# Fitting a minibinder to a charged, polar site on Helmi_20270

How does a small helical protein get a grip on a surface rich in arginine, lysine and polar loops? Such groups are already comfortable in water, so a binder has to repay the cost of displacing it. That was the problem posed by this site on the bacterial UPF0235 protein Helmi_20270.

Here is the target: MGWIQEQPGGSIRFRIRVQPRASKNEVCGLLDDALKVRLTAPPVDGEANAACLQFIAKTLGLSRSQVRLVAGETSRLKTLEVEGVSAEDLRKRFDI

And here is the starting binder, 66 residues long: SEEEELEELSEEEKEIHDAFNEVIYENEEEAFEDPEFKKLAKKMAKNPKLKKFLRLFIRDIKNYYQ

The two are predicted to dock like this:
Amino acid sequence: MGWIQEQPGGSIRFRIRVQPRASKNEVCGLLDDALKVRLTAPPVDGEANAACLQFIAKTLGLSRSQVRLVAGETSRLKTLEVEGVSAEDLRKRFDI
Amino acid sequence: SEEEELEELSEEEKEIHDAFNEVIYENEEEAFEDPEFKKLAKKMAKNPKLKKFLRLFIRDIKNYYQ
């Protein structure tokens, strides 16, 4: 059982745990089957969500349109869906 | 902006800021019980740049977990 879920059609869902107001954006590794992510953005829902999606897209080498928020709009624990990247490449890009 | 102010911190200031950030968000509603809380809060309160962020972190606790 992995921390990512491959979807019909080839997209991938995974959970992240956001730590806002950090001094830099950073992927910190896995914590309780979620990817811990530090963001400089304040914990205002719209700003943190937009920063999260943009940072994940940049980290995976994807366009912003390939990353969407599925759940957790008002929570630090979020579910994202990405398309256009394999599970192997995703793990390599996140260094896990 | 807050993000611009974060970028202007010295490495020592960033270390203190990020240590307190970890206490706040690792412990959530139990942050005040962490033995490092008072020590790090005092360090932040002594530095004018960090004091602003200390106030924001305290508001985050109140707003996020009430």

All the structures and binding effects we will discuss were computed, and none has been tested at the bench. Each step made one or more replacements in the best binder so far, which I will call the reference. Only replacements that improved on it were carried forward.

## D18Q, L56Q and Y65D

Carrying D18Q, L56Q and Y65D, the binder formed a weaker predicted interaction than the reference. Its Asp18 had hydrogen-bonded to the side chain and backbone of target Ser23, its Leu56 had rested against target Arg21, and its Tyr65 had grazed target Arg76. The variant had no reliable pose, and the three effects could not be separated.

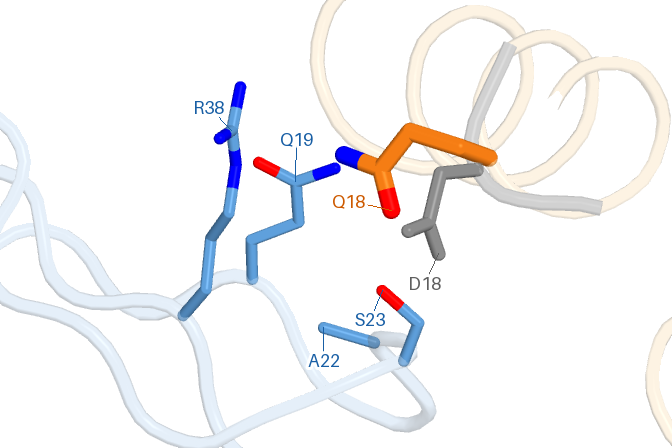
D18Q near target Gln19, Ala22, Ser23 and Arg38, with the old side chain in gray, the new one in orange and target residues in blue. Throughout, dashed lines are the polar contacts of just the one model drawn; the discussion ignores those that don't recur across predictions.

## Y65Q

Y65Q versus the reference: predicted binding was better. Near the end of binder helix 4, the tyrosine had brushed target Arg76, whereas the glutamine brushed target Thr74. Binder His17 also lost its packing against target Ala22. These contacts did not explain the gain, but Gln65 entered the reference.

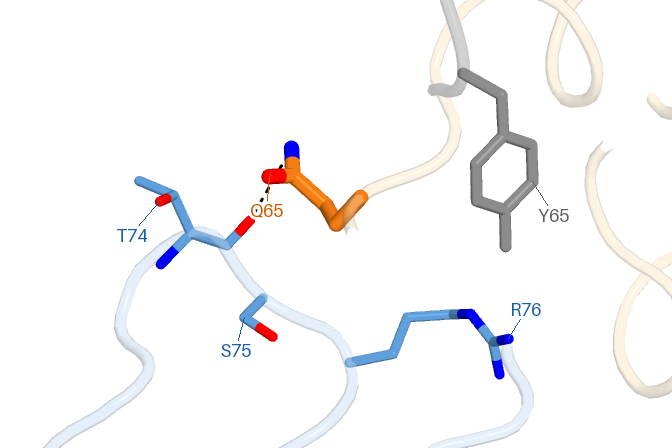
Y65Q near target Thr74, Ser75 and Arg76, with the old binder laid onto the new pose.

## E2V

Owing to E2V, the modeled complex weakened greatly. Glu2, in binder helix 1, had formed a salt bridge with target Arg21. Valine is short and uncharged, so losing that attraction was a plausible cause, although the variant could not be placed with confidence.

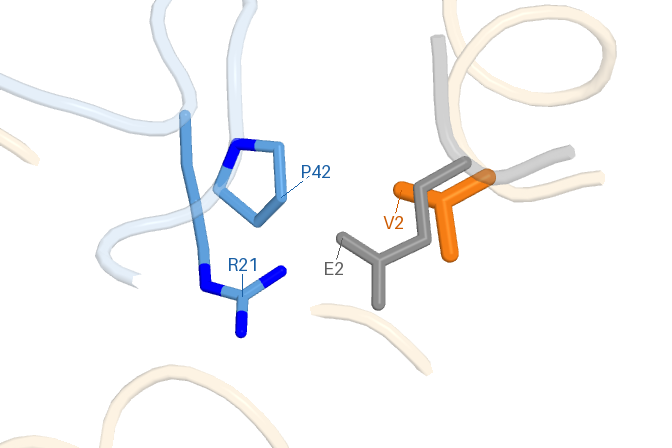
E2V beside target Arg21 and Pro42.

## E3Y, E26H and D60A

It seemed that E3Y, E26H and D60A, placed together in the reference, were highly unfavorable to predicted binding. Binder Glu3 had hydrogen-bonded to target Thr40, while binder Glu26 and Asp60 had formed salt bridges with target Lys36 and Arg21, respectively. No dependable pose emerged. Removing so much negative charge opposite a basic site was probably costly.

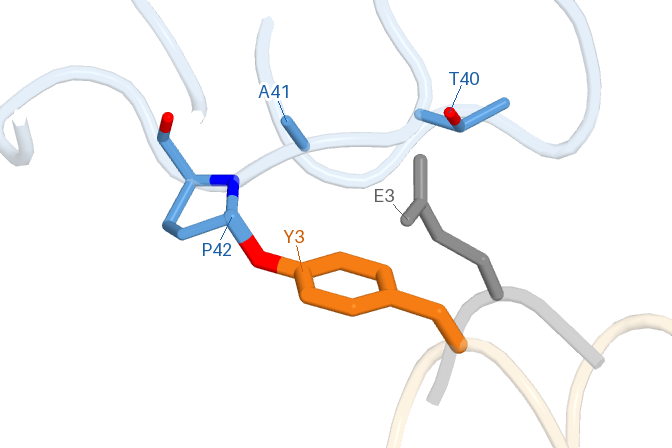
E3Y beside target Thr40, Ala41 and Pro42.

## D18S

Should D18S be made, the prediction ran, recognition of the target would deteriorate. Asp18, in binder helix 2, had engaged both the backbone and the hydroxyl of target Ser23. The new pose was uncertain, but a short, neutral serine probably could not reproduce the hydrogen bonding of a carboxylate.

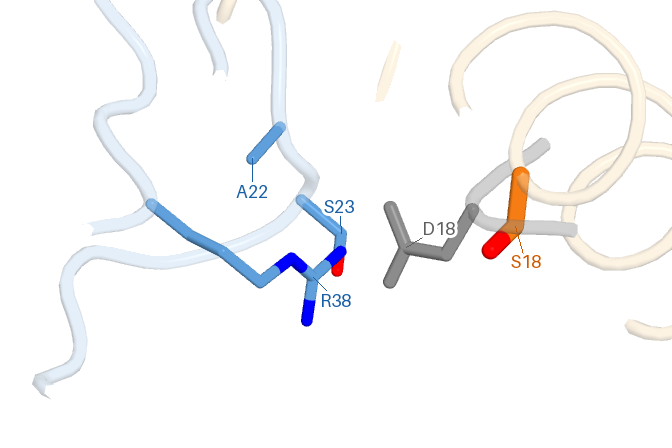
D18S with target Ala22, Ser23 and Arg38.

## D18Y, E26D and N47E

Carrying D18Y, E26D and N47E, the binder was expected to hold the target less well than the reference did. A bulky ring replaced the aspartate facing target Ser23, and the acid paired with target Lys36 became shorter. Binder Asn47, in a loop, had made no lasting contact. With no trustworthy pose, the cause stayed unresolved.

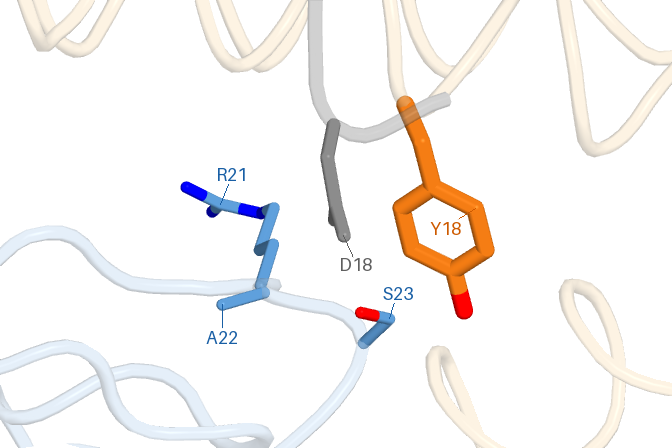
D18Y with target Arg21, Ala22 and Ser23.

## R59Y

R59Y, set against the reference, came out worse in predicted binding. You might have expected the opposite, since Arg59 in binder helix 4 sat near another positive charge, target Arg21. Yet the tyrosine variant found no convincing pose, and the contacts did not say why. An apparent repulsion was a poor guide here.

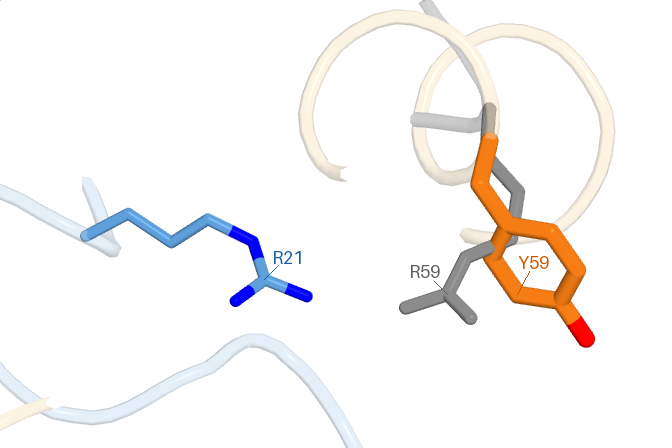
R59Y near target Arg21.

## E22D

Owing to E22D, the computed complex strengthened greatly, and Asp22 joined the reference. Like the glutamate before it, this helix 2 aspartate hydrogen-bonded to target Gln19 and formed salt bridges with target Lys36 and Arg38. Meanwhile, binder His17 regained its packing against target Ala22.

Why should the same partners give such a different result? Aspartate is one methylene shorter and has less flexibility to surrender on binding. It may also have let the helix settle more snugly against the target.

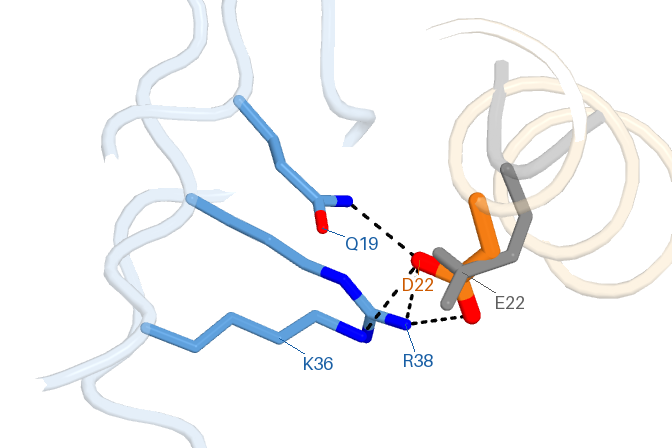
E22D among target Gln19, Lys36 and Arg38.

## H17W, E26D and F57Y

It seemed that H17W, E26D and F57Y were together very unfavorable to predicted binding. Binder His17 had hydrogen-bonded to the backbone of target Arg21, and binder Phe57 had leaned on that same residue. Binder Glu26 had reached target Leu31 and Lys36. Larger rings or a shorter acid could have spoiled the fit, but no reliable pose showed which.

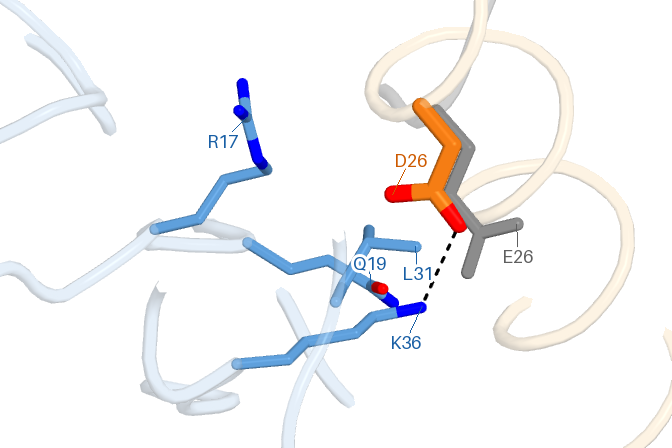
E26D with target Arg17, Gln19, Leu31 and Lys36.

## E30K

Should E30K be made, recognition was predicted to continue essentially unaltered. Neither glutamate nor lysine at this binder loop position kept in contact with the target, which probably explains why even a charge reversal mattered so little. The reference retained Glu30.

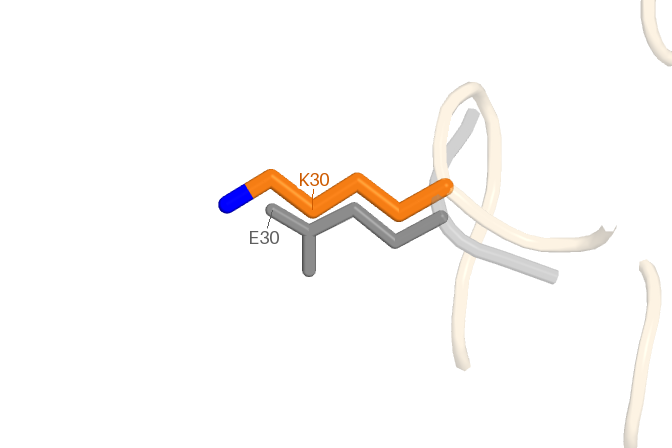
E30K, with no target residue close enough to be drawn.

## E3S

Carrying E3S, the binder formed a weaker modeled interaction than the reference. Binder Glu3 had lain against target Thr40 and hydrogen-bonded to it, whereas serine made no persistent contact, presumably for lack of reach. Binder His17 gained packing against target Ser23, but that apparently did not compensate.

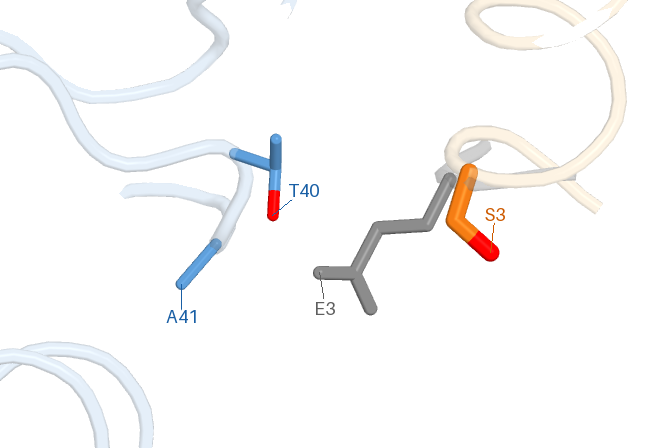
E3S near target Thr40 and Ala41.

## K14H

K14H versus the reference: predicted binding was far worse. Lys14, in binder helix 2, had rested against target Ser23. A rigid imidazole ring may have fitted poorly where a flexible chain could bend aside, though the new pose was too uncertain to confirm that.

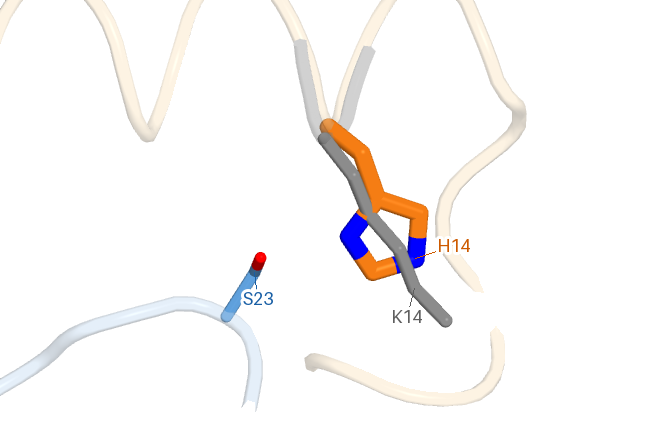
K14H beside target Ser23.

## E3N, E26R and E28K

Owing to E3N, E26R and E28K together, the modeled complex weakened sharply. Binder Glu3 had hydrogen-bonded to target Thr40, and binder Glu26 and Glu28 had paired with target Lys36 and Arg76, respectively. Putting positive charges opposite those basic residues likely turned attraction into repulsion, although no clear pose was obtained.

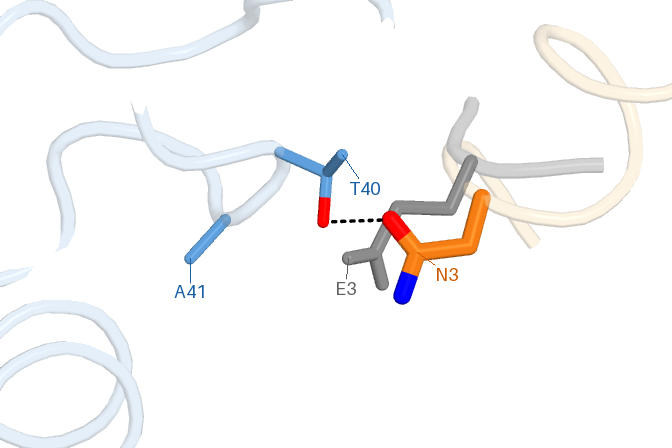
E3N near target Thr40 and Ala41.

## L6M

It seemed that L6M, placed in the reference, was strongly unfavorable to computed binding. Leu6, in binder helix 1, had packed against target Thr40, but methionine went to target Ser23 instead. Binder Glu3 also lost its hydrogen bond and packing with target Thr40. The branched leucine may therefore have helped to position its neighbor, a job for which hydrophobicity alone was not enough.

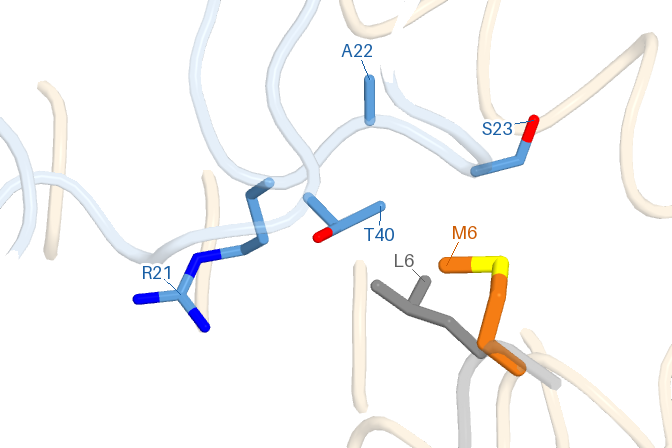
L6M with target Arg21, Ala22, Ser23 and Thr40.

## L6R, H17S and N21Y

Should L6R, H17S and N21Y be made, recognition was expected to deteriorate severely. Binder Leu6 had touched target Thr40, binder His17 had hydrogen-bonded to the backbone of target Arg21, and binder Asn21 to target Gln19 and the backbone of target Pro20. Backbone hydrogen bonds demand precise geometry, which these changes in size may have upset. The variant could not be positioned reliably.

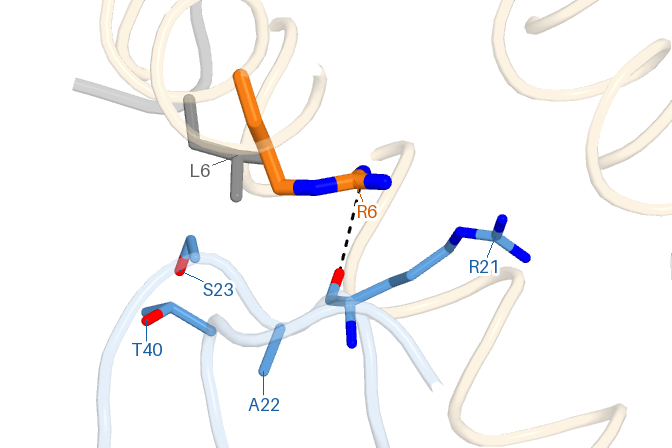
L6R with target Arg21, Ala22, Ser23 and Thr40.

## K14H, H17Y and D22Y

Carrying K14H, H17Y and D22Y, the binder formed a far weaker predicted interaction than the reference, with no settled pose. K14H had already done badly alone. Tyrosines now also replaced the histidine bonded to the backbone of target Arg21 and the aspartate serving target Gln19, Lys36 and Arg38. How much they added to the damage was unknown.

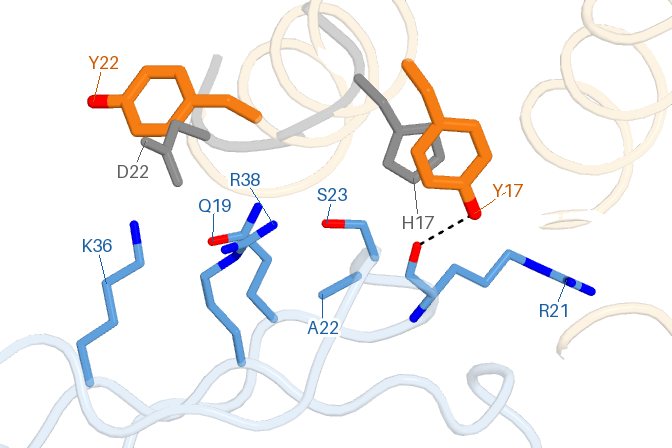
H17Y and D22Y with target Gln19, Arg21, Ala22, Ser23, Lys36 and Arg38.

## E2D

E2D, set against the reference, came out about equivalent in predicted binding, and Glu2 stayed. The salt bridge to target Arg21 dwindled to a glancing touch, while binder Glu3 gained a hydrogen bond to the backbone of target Ala41. Recall that valine had fared badly here. Perhaps a nearby negative charge sufficed, or the new bond made up the difference.

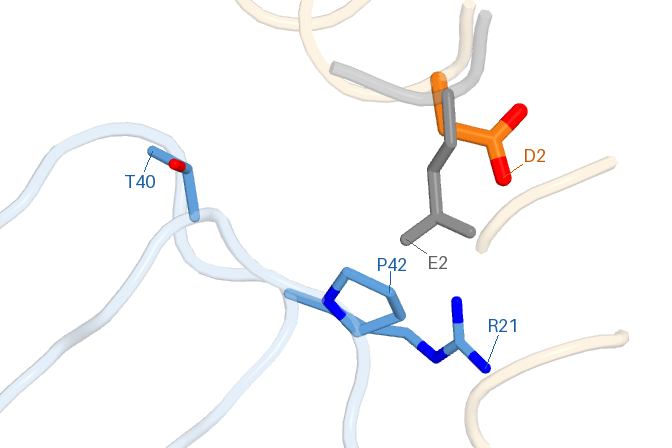
E2D near target Arg21, Thr40 and Pro42.

## K14S, E15K and E30K

Owing to K14S, E15K and E30K, the modeled complex strengthened, and all three entered the reference. Binder Ser14 only skimmed target Ser23, where lysine had packed, and binder positions 15 and 30 made no sustained contact before or after. Elsewhere, binder Leu6, His17 and Asp18 gained packing against target Ala22, Ser23 and Arg38, respectively, while binder Glu28 lost packing against target Arg76.

A small residue at position 14 may have made room for its neighbors, which would fit the poor result with histidine. But only E30K had been tried alone, to little effect, so no single replacement could take the credit.

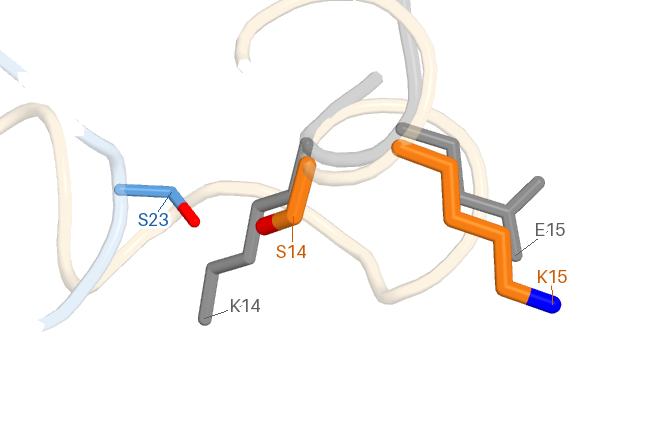
K14S and E15K with target Ser23.

## Y25Q

It seemed that Y25Q was very unfavorable to predicted binding. Tyr25, in binder helix 2, had nestled against target Gln19, Pro20 and Arg76, with its backbone hydrogen-bonded to that arginine. Glutamine kept only the packing against target Gln19.

Binder Asn21 traded its hydrogen bond to target Gln19 for packing, and binder Glu26 left target Leu31. New contacts from binder Glu3 to target Ala41 and from binder Glu28 to target Arg76 did not rescue the design. The broad ring probably supplied a surface that a flexible amide could not.

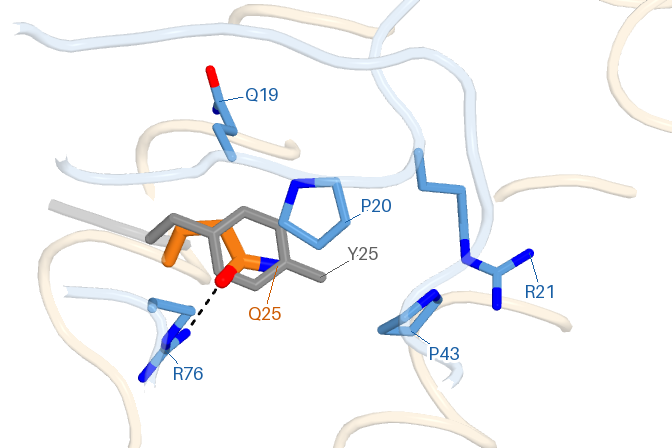
Y25Q among target Gln19, Pro20, Arg21, Pro43 and Arg76.

## The design with K14S, E15K, E22D, E30K and Y65Q

The best design overall carried these five replacements. It was predicted to bind far better than the starting binder, and its interface was modeled with confidence.

Here is its sequence: SEEEELEELSEEESKIHDAFNDVIYENEEKAFEDPEFKKLAKKMAKNPKLKKFLRLFIRDIKNYQQ

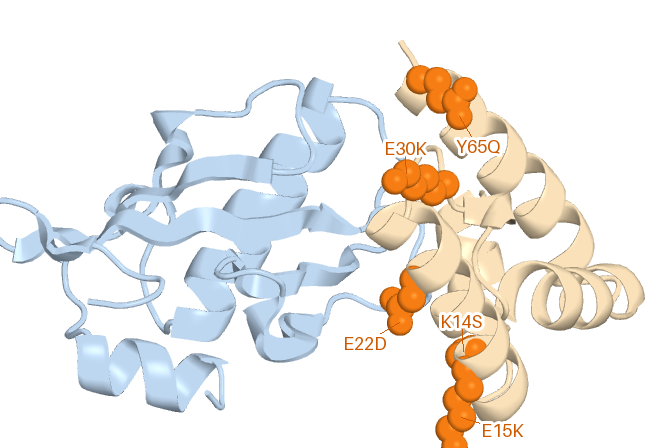
The whole final complex, with the target in pale blue, the binder in pale orange and side chains that differ from the start as orange spheres.

## What this target wants from a binder

The predictions favored an interface centered on binder helix 2. There, Asp22 was much preferred to glutamate opposite target Gln19, Lys36 and Arg38. Binder Asp18 suited target Ser23, and the ring of binder Tyr25 suited target Gln19, Pro20 and Arg76. Binder His17 and Asn21 supplied hydrogen bonds to the target's loop backbone, though neither was replaced alone.

Around that center, the models favored acids facing the target's basic residues: binder Glu26 at target Lys36, binder Glu28 at target Arg76, and binder Asp60 plus either acid at position 2 near target Arg21. Of these, only position 2 was tested in isolation. Binder Leu56 and Phe57 gave target Arg21 a hydrophobic surface, while target Thr40 was best served by the binder's long Glu3 and branched Leu6.

The predictions argued against stripping or reversing those negative charges, putting histidine at binder position 14, or exchanging binder Arg59 for tyrosine. They tolerated a charge reversal away from the interface, at binder position 30. Within it, they favored complementary charge delivered by side chains of closely matched length and shape.